The surface this nanobody covered on ParE, a plasmid stabilization protein from Pseudomonadaceae, was mostly helical, with a short stretch of strand at one edge. It combined hydrophobic side chains with polar and acidic ones. All structures and binding outcomes described here were computed, and none was measured.

Target sequence: MLTIALTDKAQSDLEGIHEYYATICGSVVANRIVIDVLGELESLRTFSGLGRRSEFPGVRELVLGRYPYAAPYRVKGDQVQVLRVLHHSMDR

Starting nanobody: QVQLVESGGSLVQPGGSLRLSCAASGRFSLIRVSGWFRQAPGKEREFVAAIKLADDSTNYADSAKGRFTLSRDNTKNTVYLQMNSLKPDDTAVYYCAALVFSTGVRDPDRYHYWGQGTQVTVSS

Modelled complex:
């Protein structure tokens, strides 16, 4: 089982997701979404090949099933590095 | 998943000391902040103290400054709250909590994971 880490940019993306939902739906909903997103990302520790190949060498992309986000990631050594958490409507 | 388990709550006399523990398991590497909150009967949950896991920097509520000290043991994924000079006003259920962000550490509504709580009672 690999370790998992978020880059500073992925962390900032997740904070932005939190702030968006906290504004429109309140903090309870925002916290649940963050927890759910982190839970889907956690699956990459066991199944690091789940994501599809991206146009960038060495980078895969996990399309989240419950929310309209995708997470480009790479495996470096024994660590999964989540690079971003981007809304589907954003250019990758 | 992150699971948090508090321990160490007890009945103590005024002026006494107590050490609370918060053991974490699961996806600990995604957590940025470990915090302690407390709730007395009929009151809202209030901030006590927080430690940022990257650099061990601490933040204390005014009611805790000079009396309470956070520390941690990385080998056990455990955070400790040392409480000295306890007063009856410190009587509450104490909760440990985990935050995946590094800001907003005093706001209980920002915390993502919570323990079950441990009762601290300060009375003669």
């Amino acid at each position: 089982m690999l370790t998992i880490a978020l880059t500073d940019k992925a962390q900032s993306d997740l904070e932005g997701i939190h702030e968006y939902y906290a504004t429109i739906c309140g903090s309870v909903v925002a916290n649940r979404i963050v927890i759910d997103v982190l839970g889907e990302l956690e699956s990459l520790r066991t199944f690091s090949g789940l994501g599809r190949r991206s146009e960038f060498p060495g980078v895969r992309e996990l399309v989240l099933g419950r929310y309209p986000y995708a997470a480009p990631y790479r495996v470096k050594g024994d660590q999964v590095q989540v690079l971003r958490v981007l809304h589907h409507s954003m250019d990758r | 998943q992150v699971q948090l388990v508090e321990s160490g709550g007890s009945l103590v006399q005024p002026g006494g000391s107590l050490r609370l523990s918060c053991a974490a398991s699961g996806r600990f590497s995604l957590i940025r902040v470990s915090g302690w909150f407390r709730q007395a009967p009929g009151k809202e949950r209030e901030f006590v103290a927080a430690i940022k896991l990257a650099d061990d920097s601490t933040n204390y509520a005014d009611s805790a400054k000079g009396r309470f000290t956070l520390s941690r043991d990385n080998t056990k994924n455990t955070v400790y709250l040392q409480m000295n000079s306890l007063k009856p006003d410190d009587t509450a259920v104490y909760y440990c909590a985990a935050l995946v962000f590094s800001t907003g550490v005093r706001d209980p509504d920002r915390y993502h994971y919570w323990g079950q709580g441990t009762q601290v009672t300060v009375s003669s």

Residues are numbered sequentially along each chain, without an antibody numbering scheme. The binder began with its CDR1 loop against the target's Ile4, Leu6, Gln11, Leu38 and Glu42, and its CDR3 loop across the helices from Gln11 to Leu38. A script chose the substitutions, applying each set to the running best, initially the starting design.

## Trial 1: CDR1 and position 101

The binder received asparagine in place of both Arg27 and Ser29, and glutamate in place of Phe101. Predicted binding was sharply reduced, and no reliable pose emerged. Phe101 had rested against the target's Leu14, Glu15, His18 and Val34, so glutamate plausibly brought an unwelcome charge to a partly hydrophobic, already acidic patch.

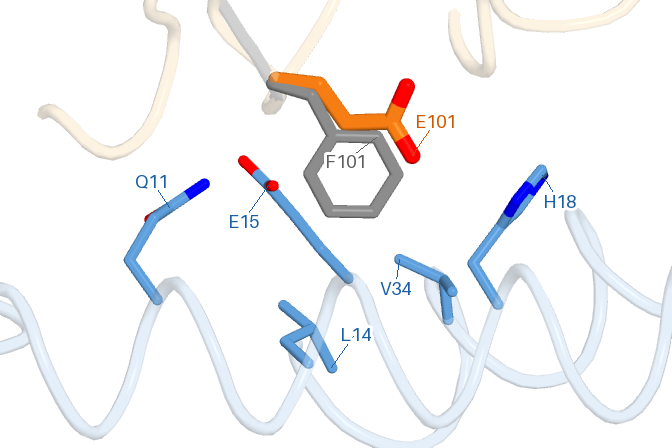
Glutamate (orange) in place of Phe101 (gray), overlaid on the earlier pose, with target Gln11, Leu14, Glu15, His18 and Val34 (blue). Only one of the repeated predictions is pictured each time, with dashes for its possible hydrogen bonds; a bond that most other predictions lack is treated as absent in the text.

## Trial 2: Arg32 and two tyrosines

With histidine in place of Arg32, leucine in place of Tyr111 and tryptophan in place of Tyr113, the predicted effect was negative. The pose was uncertain, but the binder may have missed Arg32's hydrogen bond to target Gln11 or Tyr113's fit against target Ile35.

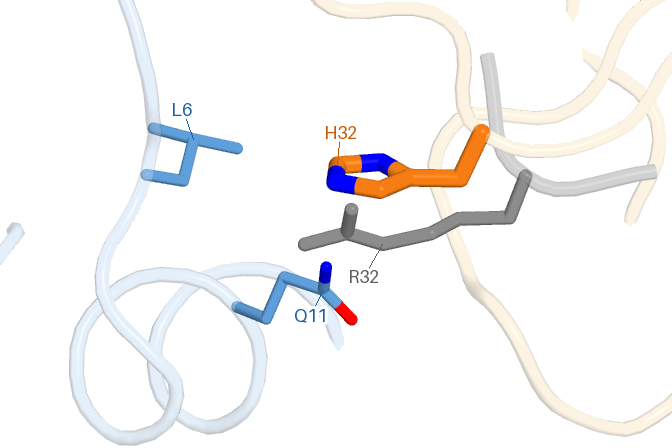
Histidine in place of Arg32, with target Leu6 and Gln11.

## Trial 3: Three aromatic exchanges

This trial put tryptophan in place of Arg27, tyrosine in place of Phe101 and aspartate in place of Tyr111. Predicted binding was greatly reduced. Without a dependable pose, the cause stayed open, though losing arginine beside target Glu42 and adding an acid both made the binder more negative against an acidic surface.

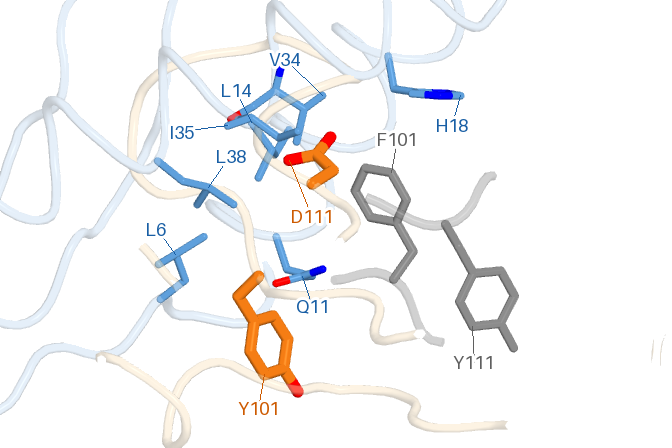
Tyrosine in place of Phe101 and aspartate in place of Tyr111, overlaid on the earlier pose, with target residues including Leu14, His18 and Val34.

## Trial 4: Along CDR3

Methionine in place of Phe101, threonine in place of Asp109 and leucine in place of Tyr113 had a negative predicted effect. The binder could not be placed with confidence. Two rings that had lain against the target's helices were gone, and their replacements perhaps covered less surface.

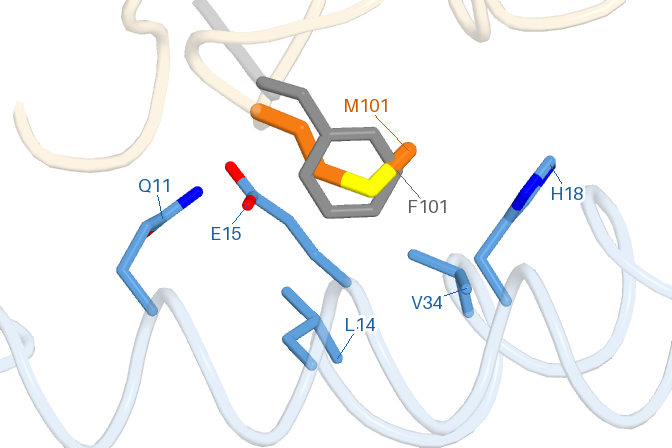
Methionine in place of Phe101, with target Leu14, Glu15, His18 and Val34.

## Trial 5: Changing charges

The substitutions were glutamine in place of Arg32, glutamate in place of Arg110 and aspartate in place of His112. The predicted effect was strongly negative, with no trustworthy pose. Arg110 had formed a salt bridge with target Glu19, which glutamate would be expected to repel, and aspartate seemed ill suited to His112's spot against target Val34 and Ile35.

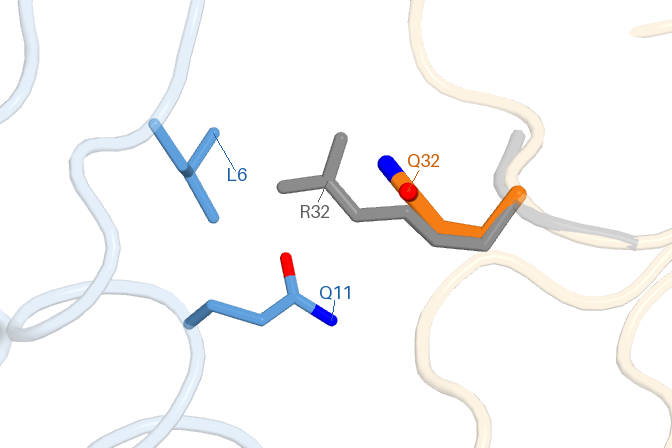
Glutamine in place of Arg32, overlaid on the earlier pose, with target Leu6 and Gln11.

## Trial 6: Both arginines and Tyr111

Predicted binding was reduced with serine in place of Arg32, lysine in place of Arg110 and phenylalanine in place of Tyr111. The pose was again unresolved. Lysine kept the charge and Tyr111 had only grazed target Asn31, so losing Arg32 beside target Gln11 was a reasonable suspect.

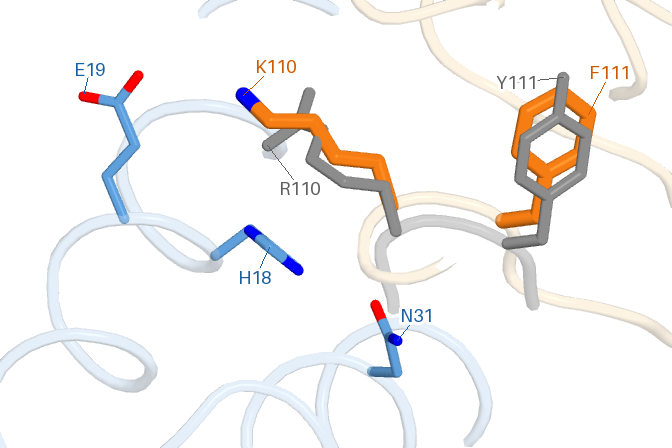
Lysine in place of Arg110 and phenylalanine in place of Tyr111, with target His18, Glu19 and Asn31.

## Trial 7: CDR1 and Phe101 again

Histidine in place of Arg27, glycine in place of Ser29 and leucine in place of Phe101 reduced predicted binding. The binder's His27 gained a hydrogen bond to target Arg45, as did its Ser102 backbone to target Glu15. However, glycine lost serine's bond to the backbone of target Ile4, and leucine fell short of target Val34. Those losses may have outweighed the gains.

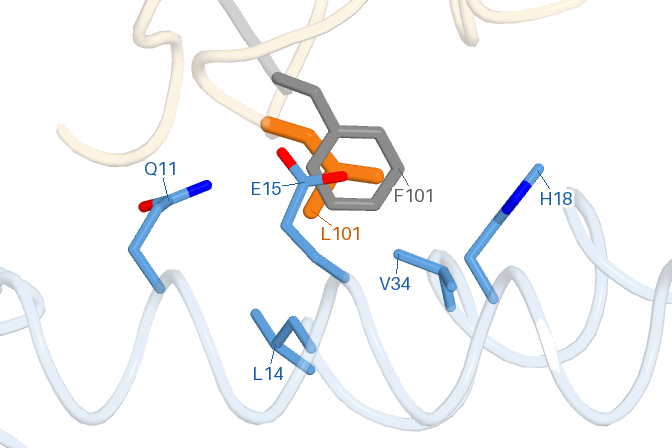
Leucine in place of Phe101, with target Leu14, Glu15, His18 and Val34.

## Trial 8: Smaller side chains in CDR3

This variant combined leucine in place of Phe101 with serine in place of both Asp109 and Tyr111. The predicted effect was negative. All three positions kept their contacts, so these did not explain the result. Elsewhere, despite some new packing, the binder's Leu30 left target Ile4, His112 left target Val34, and Val100 lost its backbone bond to target Gln11.

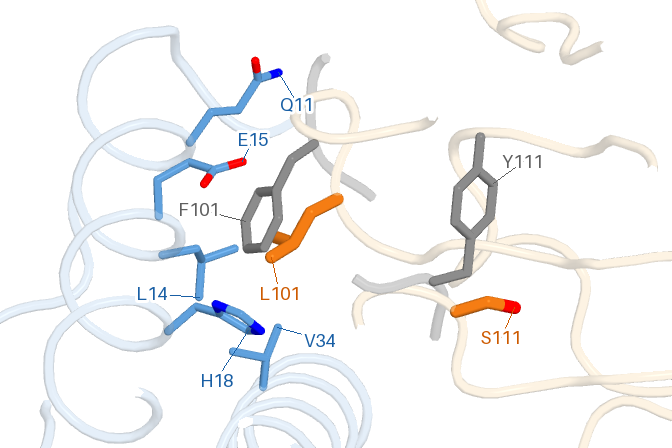
Leucine in place of Phe101 and serine in place of Tyr111, with target Gln11, Leu14, Glu15, His18 and Val34.

## Trial 9: Two amides and an isoleucine

Asparagine in place of both Arg27 and Phe101, with isoleucine in place of Tyr113, left predicted binding much reduced. No convincing pose was found. A small polar amide was probably a poor substitute for a ring against target Leu14 and Val34.

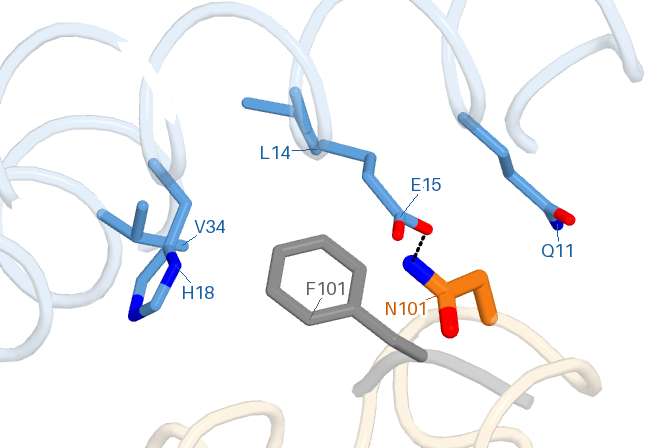
Asparagine in place of Phe101, with target Leu14, Glu15, His18 and Val34.

## Trial 10: Positions 30, 101 and 112

The binder took phenylalanine in place of Leu30, tyrosine in place of Phe101 and asparagine in place of His112. Predicted binding was improved, and this became the running best.

Phe30 kept the target's hydrophobic Ile4, Leu6 and Leu38 covered and reached its Glu42. Tyr101 added a hydrogen bond to target His18, while Asn112 traded packing for hydrogen bonds to target Asn31. The binder's Arg32 swapped its bond with target Gln11 for a salt bridge with Asp8. Tyrosine at 101 had also appeared in trial 3, so the accompanying substitutions evidently mattered.

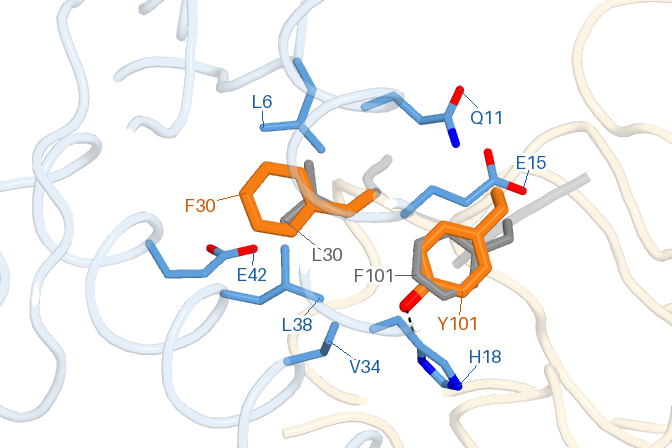
Tyrosine in place of Phe101 and phenylalanine in place of Leu30, with target residues including Leu6, His18, Leu38 and Glu42.

## Trial 11: Positions 30, 32 and 112

Next came isoleucine in place of Phe30, serine in place of Arg32 and methionine in place of Asn112, with a negative predicted effect. Isoleucine no longer reached target Glu42. Serine bonded to target Gln11 but gave up arginine's links to Asp8 and the Leu6 backbone, and methionine packed against target Asn31 without bonding to it. The lost polar contacts may have been the cost.

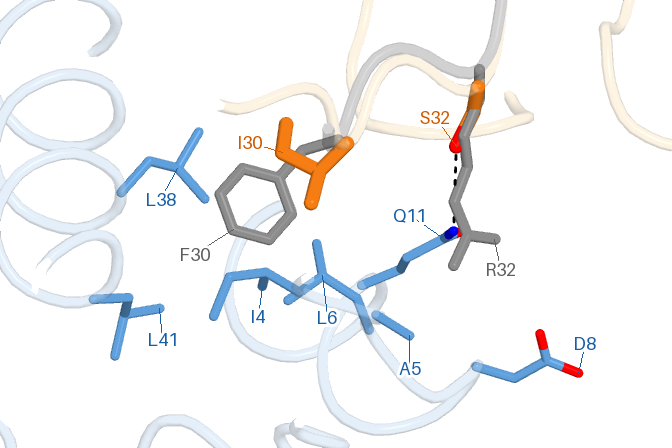
Isoleucine in place of Phe30 and serine in place of Arg32, with target residues including Leu6, Asp8, Gln11 and Leu38.

## Trial 12: The middle of CDR3

For arginine in place of Ser102, isoleucine in place of Val105 and lysine in place of Arg110, the predicted effect was positive. All three were carried forward.

Serine had only brushed target Gln11, whereas arginine lay against it, hydrogen-bonded to Ser12 and formed a salt bridge with Glu15. Lys110 kept the bridge to target Glu19 while giving up the one to Glu15, and Ile105 made no lasting contact. A long cation on this acidic helix seemed the likeliest source of the gain, though it was not tested alone.

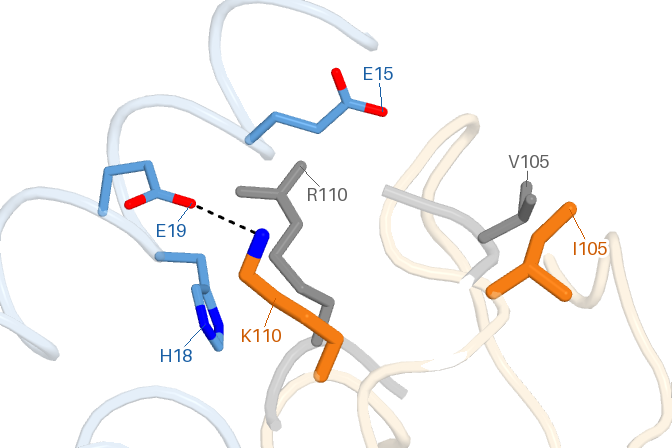
Lysine in place of Arg110 and isoleucine in place of Val105, with target Glu15, His18 and Glu19.

## Trial 13: Positions 27, 109 and 112

Lysine in place of Arg27, glutamate in place of Asp109 and phenylalanine in place of Asn112 reduced predicted binding. Lysine still touched target Glu42, but glutamate lost contact with target Ser27. Phenylalanine, like methionine earlier, replaced hydrogen bonding to target Asn31 with packing, suggesting that this amide preferred a polar partner.

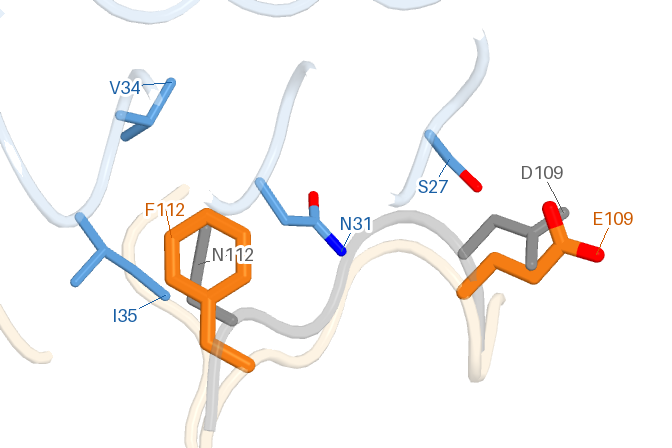
Phenylalanine in place of Asn112 and glutamate in place of Asp109, with target Ser27, Asn31, Val34 and Ile35.

## Trial 14: Three rings replaced

With leucine in place of Phe30 and asparagine in place of both Tyr101 and Tyr113, the predicted effect was strongly negative. No pose could be trusted. Leucine at 30 had been workable at the start, so the likelier problem was losing the tyrosines over target His18, Val34 and Ile35.

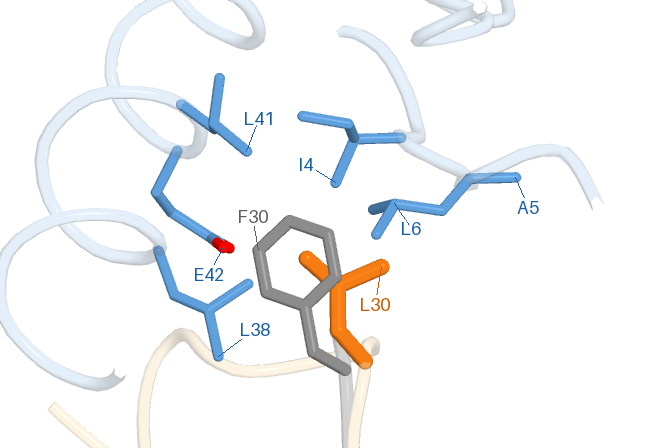
Leucine in place of Phe30, with target residues including Ile4, Leu6 and Leu38.

## Trial 15: Positions 100, 102 and 109

This trial introduced tyrosine in place of Val100, threonine in place of Arg102 and asparagine in place of Asp109. Predicted binding was heavily reduced. Tyrosine preserved valine's contacts with target Gln11 and Leu38, but threonine lost all of arginine's bonds to target Ser12 and Glu15. Asn109 also lost the backbone bond to target Asn31, so both helices were probably held less securely.

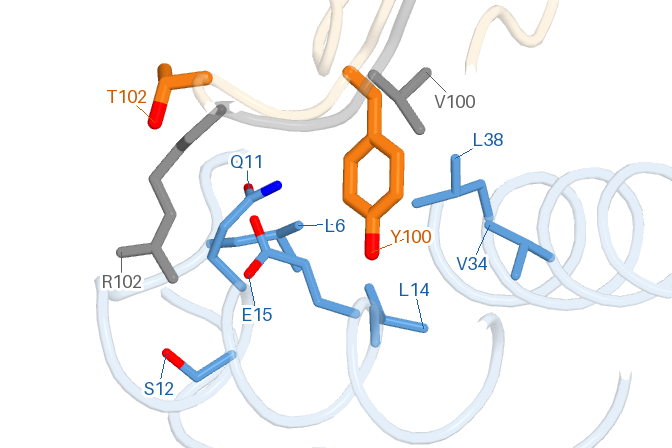
Tyrosine in place of Val100 and threonine in place of Arg102, with target residues including Gln11, Ser12, Glu15 and Leu38.

## Trial 16: Positions 29, 99 and 110

Predicted binding was improved with leucine in place of Ser29, serine in place of Leu99 and arginine in place of Lys110, giving a new running best.

Leucine exchanged a hydrogen bond to target Glu42 for packing against Glu42 and Arg45, whose side chains have nonpolar stems. Arg110 bridged to target Glu15 instead of Glu19 and hydrogen-bonded to His18, while Ser99 had no stable target contact. The binder's Arg27 and Arg102 also gained salt bridges with target Glu42 and Asp8, respectively. The benefit may therefore have been spread over both loops.

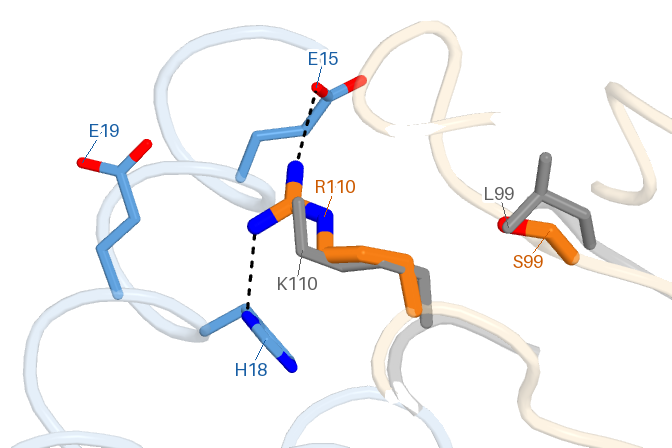
Arginine in place of Lys110 and serine in place of Leu99, with target Glu15, His18 and Glu19.

## Trial 17: Positions 30, 101 and 102

Isoleucine in place of Phe30, phenylalanine in place of Tyr101 and serine in place of Arg102 had a large negative predicted effect. Isoleucine missed target Ile4, and phenylalanine lacked tyrosine's hydrogen bond, by then made to target Asn31. Serine kept none of arginine's contacts with target Asp8, Gln11 and Glu15. As in trial 15, the steep drop accompanied the loss of Arg102, hinting at its importance.

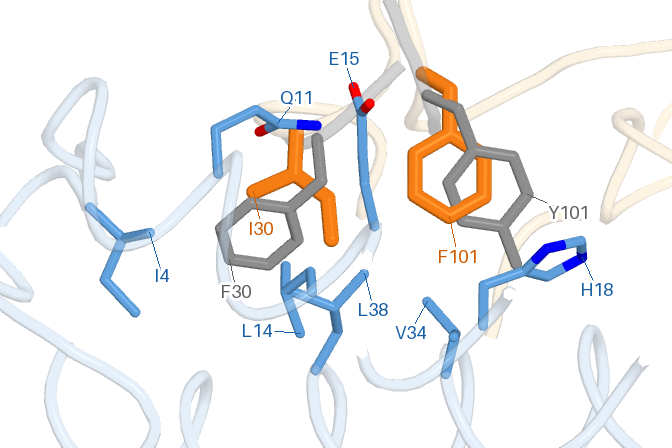
Phenylalanine in place of Tyr101 and isoleucine in place of Phe30, with target residues including Ile4, His18, Val34 and Leu38.

## Trial 18: Positions 32, 101 and 113

The binder received alanine in place of Arg32, glutamate in place of Tyr101 and arginine in place of Tyr113. Predicted binding was sharply reduced, leaving no credible pose. Alanine could not supply arginine's hydrogen bond to target Gln11, and charged side chains probably suited target Val34 and Ile35 less than the rings had.

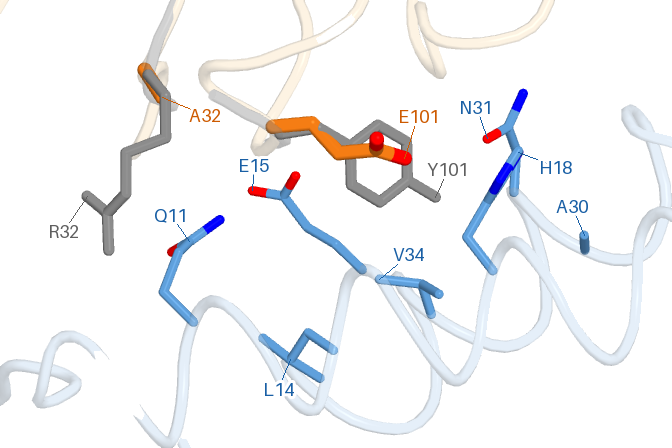
Glutamate in place of Tyr101 and alanine in place of Arg32, overlaid on the earlier pose, with target residues including Gln11, Glu15, His18 and Val34.

## What the target wants

The best design overall came from trial 16 and also carried substitutions from trials 10 and 12. Its modelled interface was confident, and its predicted binding was greatly improved over the start.

Final nanobody: QVQLVESGGSLVQPGGSLRLSCAASGRFLFIRVSGWFRQAPGKEREFVAAIKLADDSTNYADSAKGRFTLSRDNTKNTVYLQMNSLKPDDTAVYYCAASVYRTGIRDPDRYNYWGQGTQVTVSS

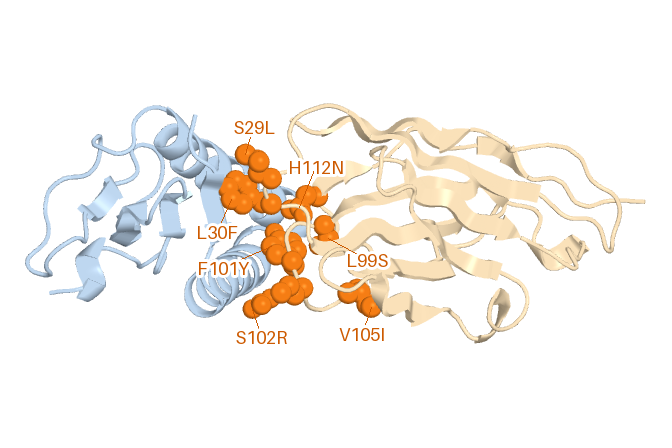
The final complex, with the target pale blue, the binder pale orange and side chains that differ from the start as orange spheres.

Because substitutions always came in groups, each preference is an inference. The predictions favored rings on the target's hydrophobic patches: binder Phe30 on Ile4, Leu6 and Leu38, Tyr101 on His18 and Val34, and Tyr113 on Ile35. Around these, they favored arginines at binder positions 27, 102 and 110 facing the target's Glu42, Asp8 and Glu15, and another at 32 bonding to its Gln11. They also favored binder Leu29 against target Glu42 and Arg45, and a small polar partner at 112 for target Asn31.

The predictions argued against acidic or non-aromatic side chains at binder position 101, short ones at 102, large hydrophobic ones at 112, and replacing Arg32 or Tyr113. Every variant that added an acid where the binder had none was predicted to bind far less well.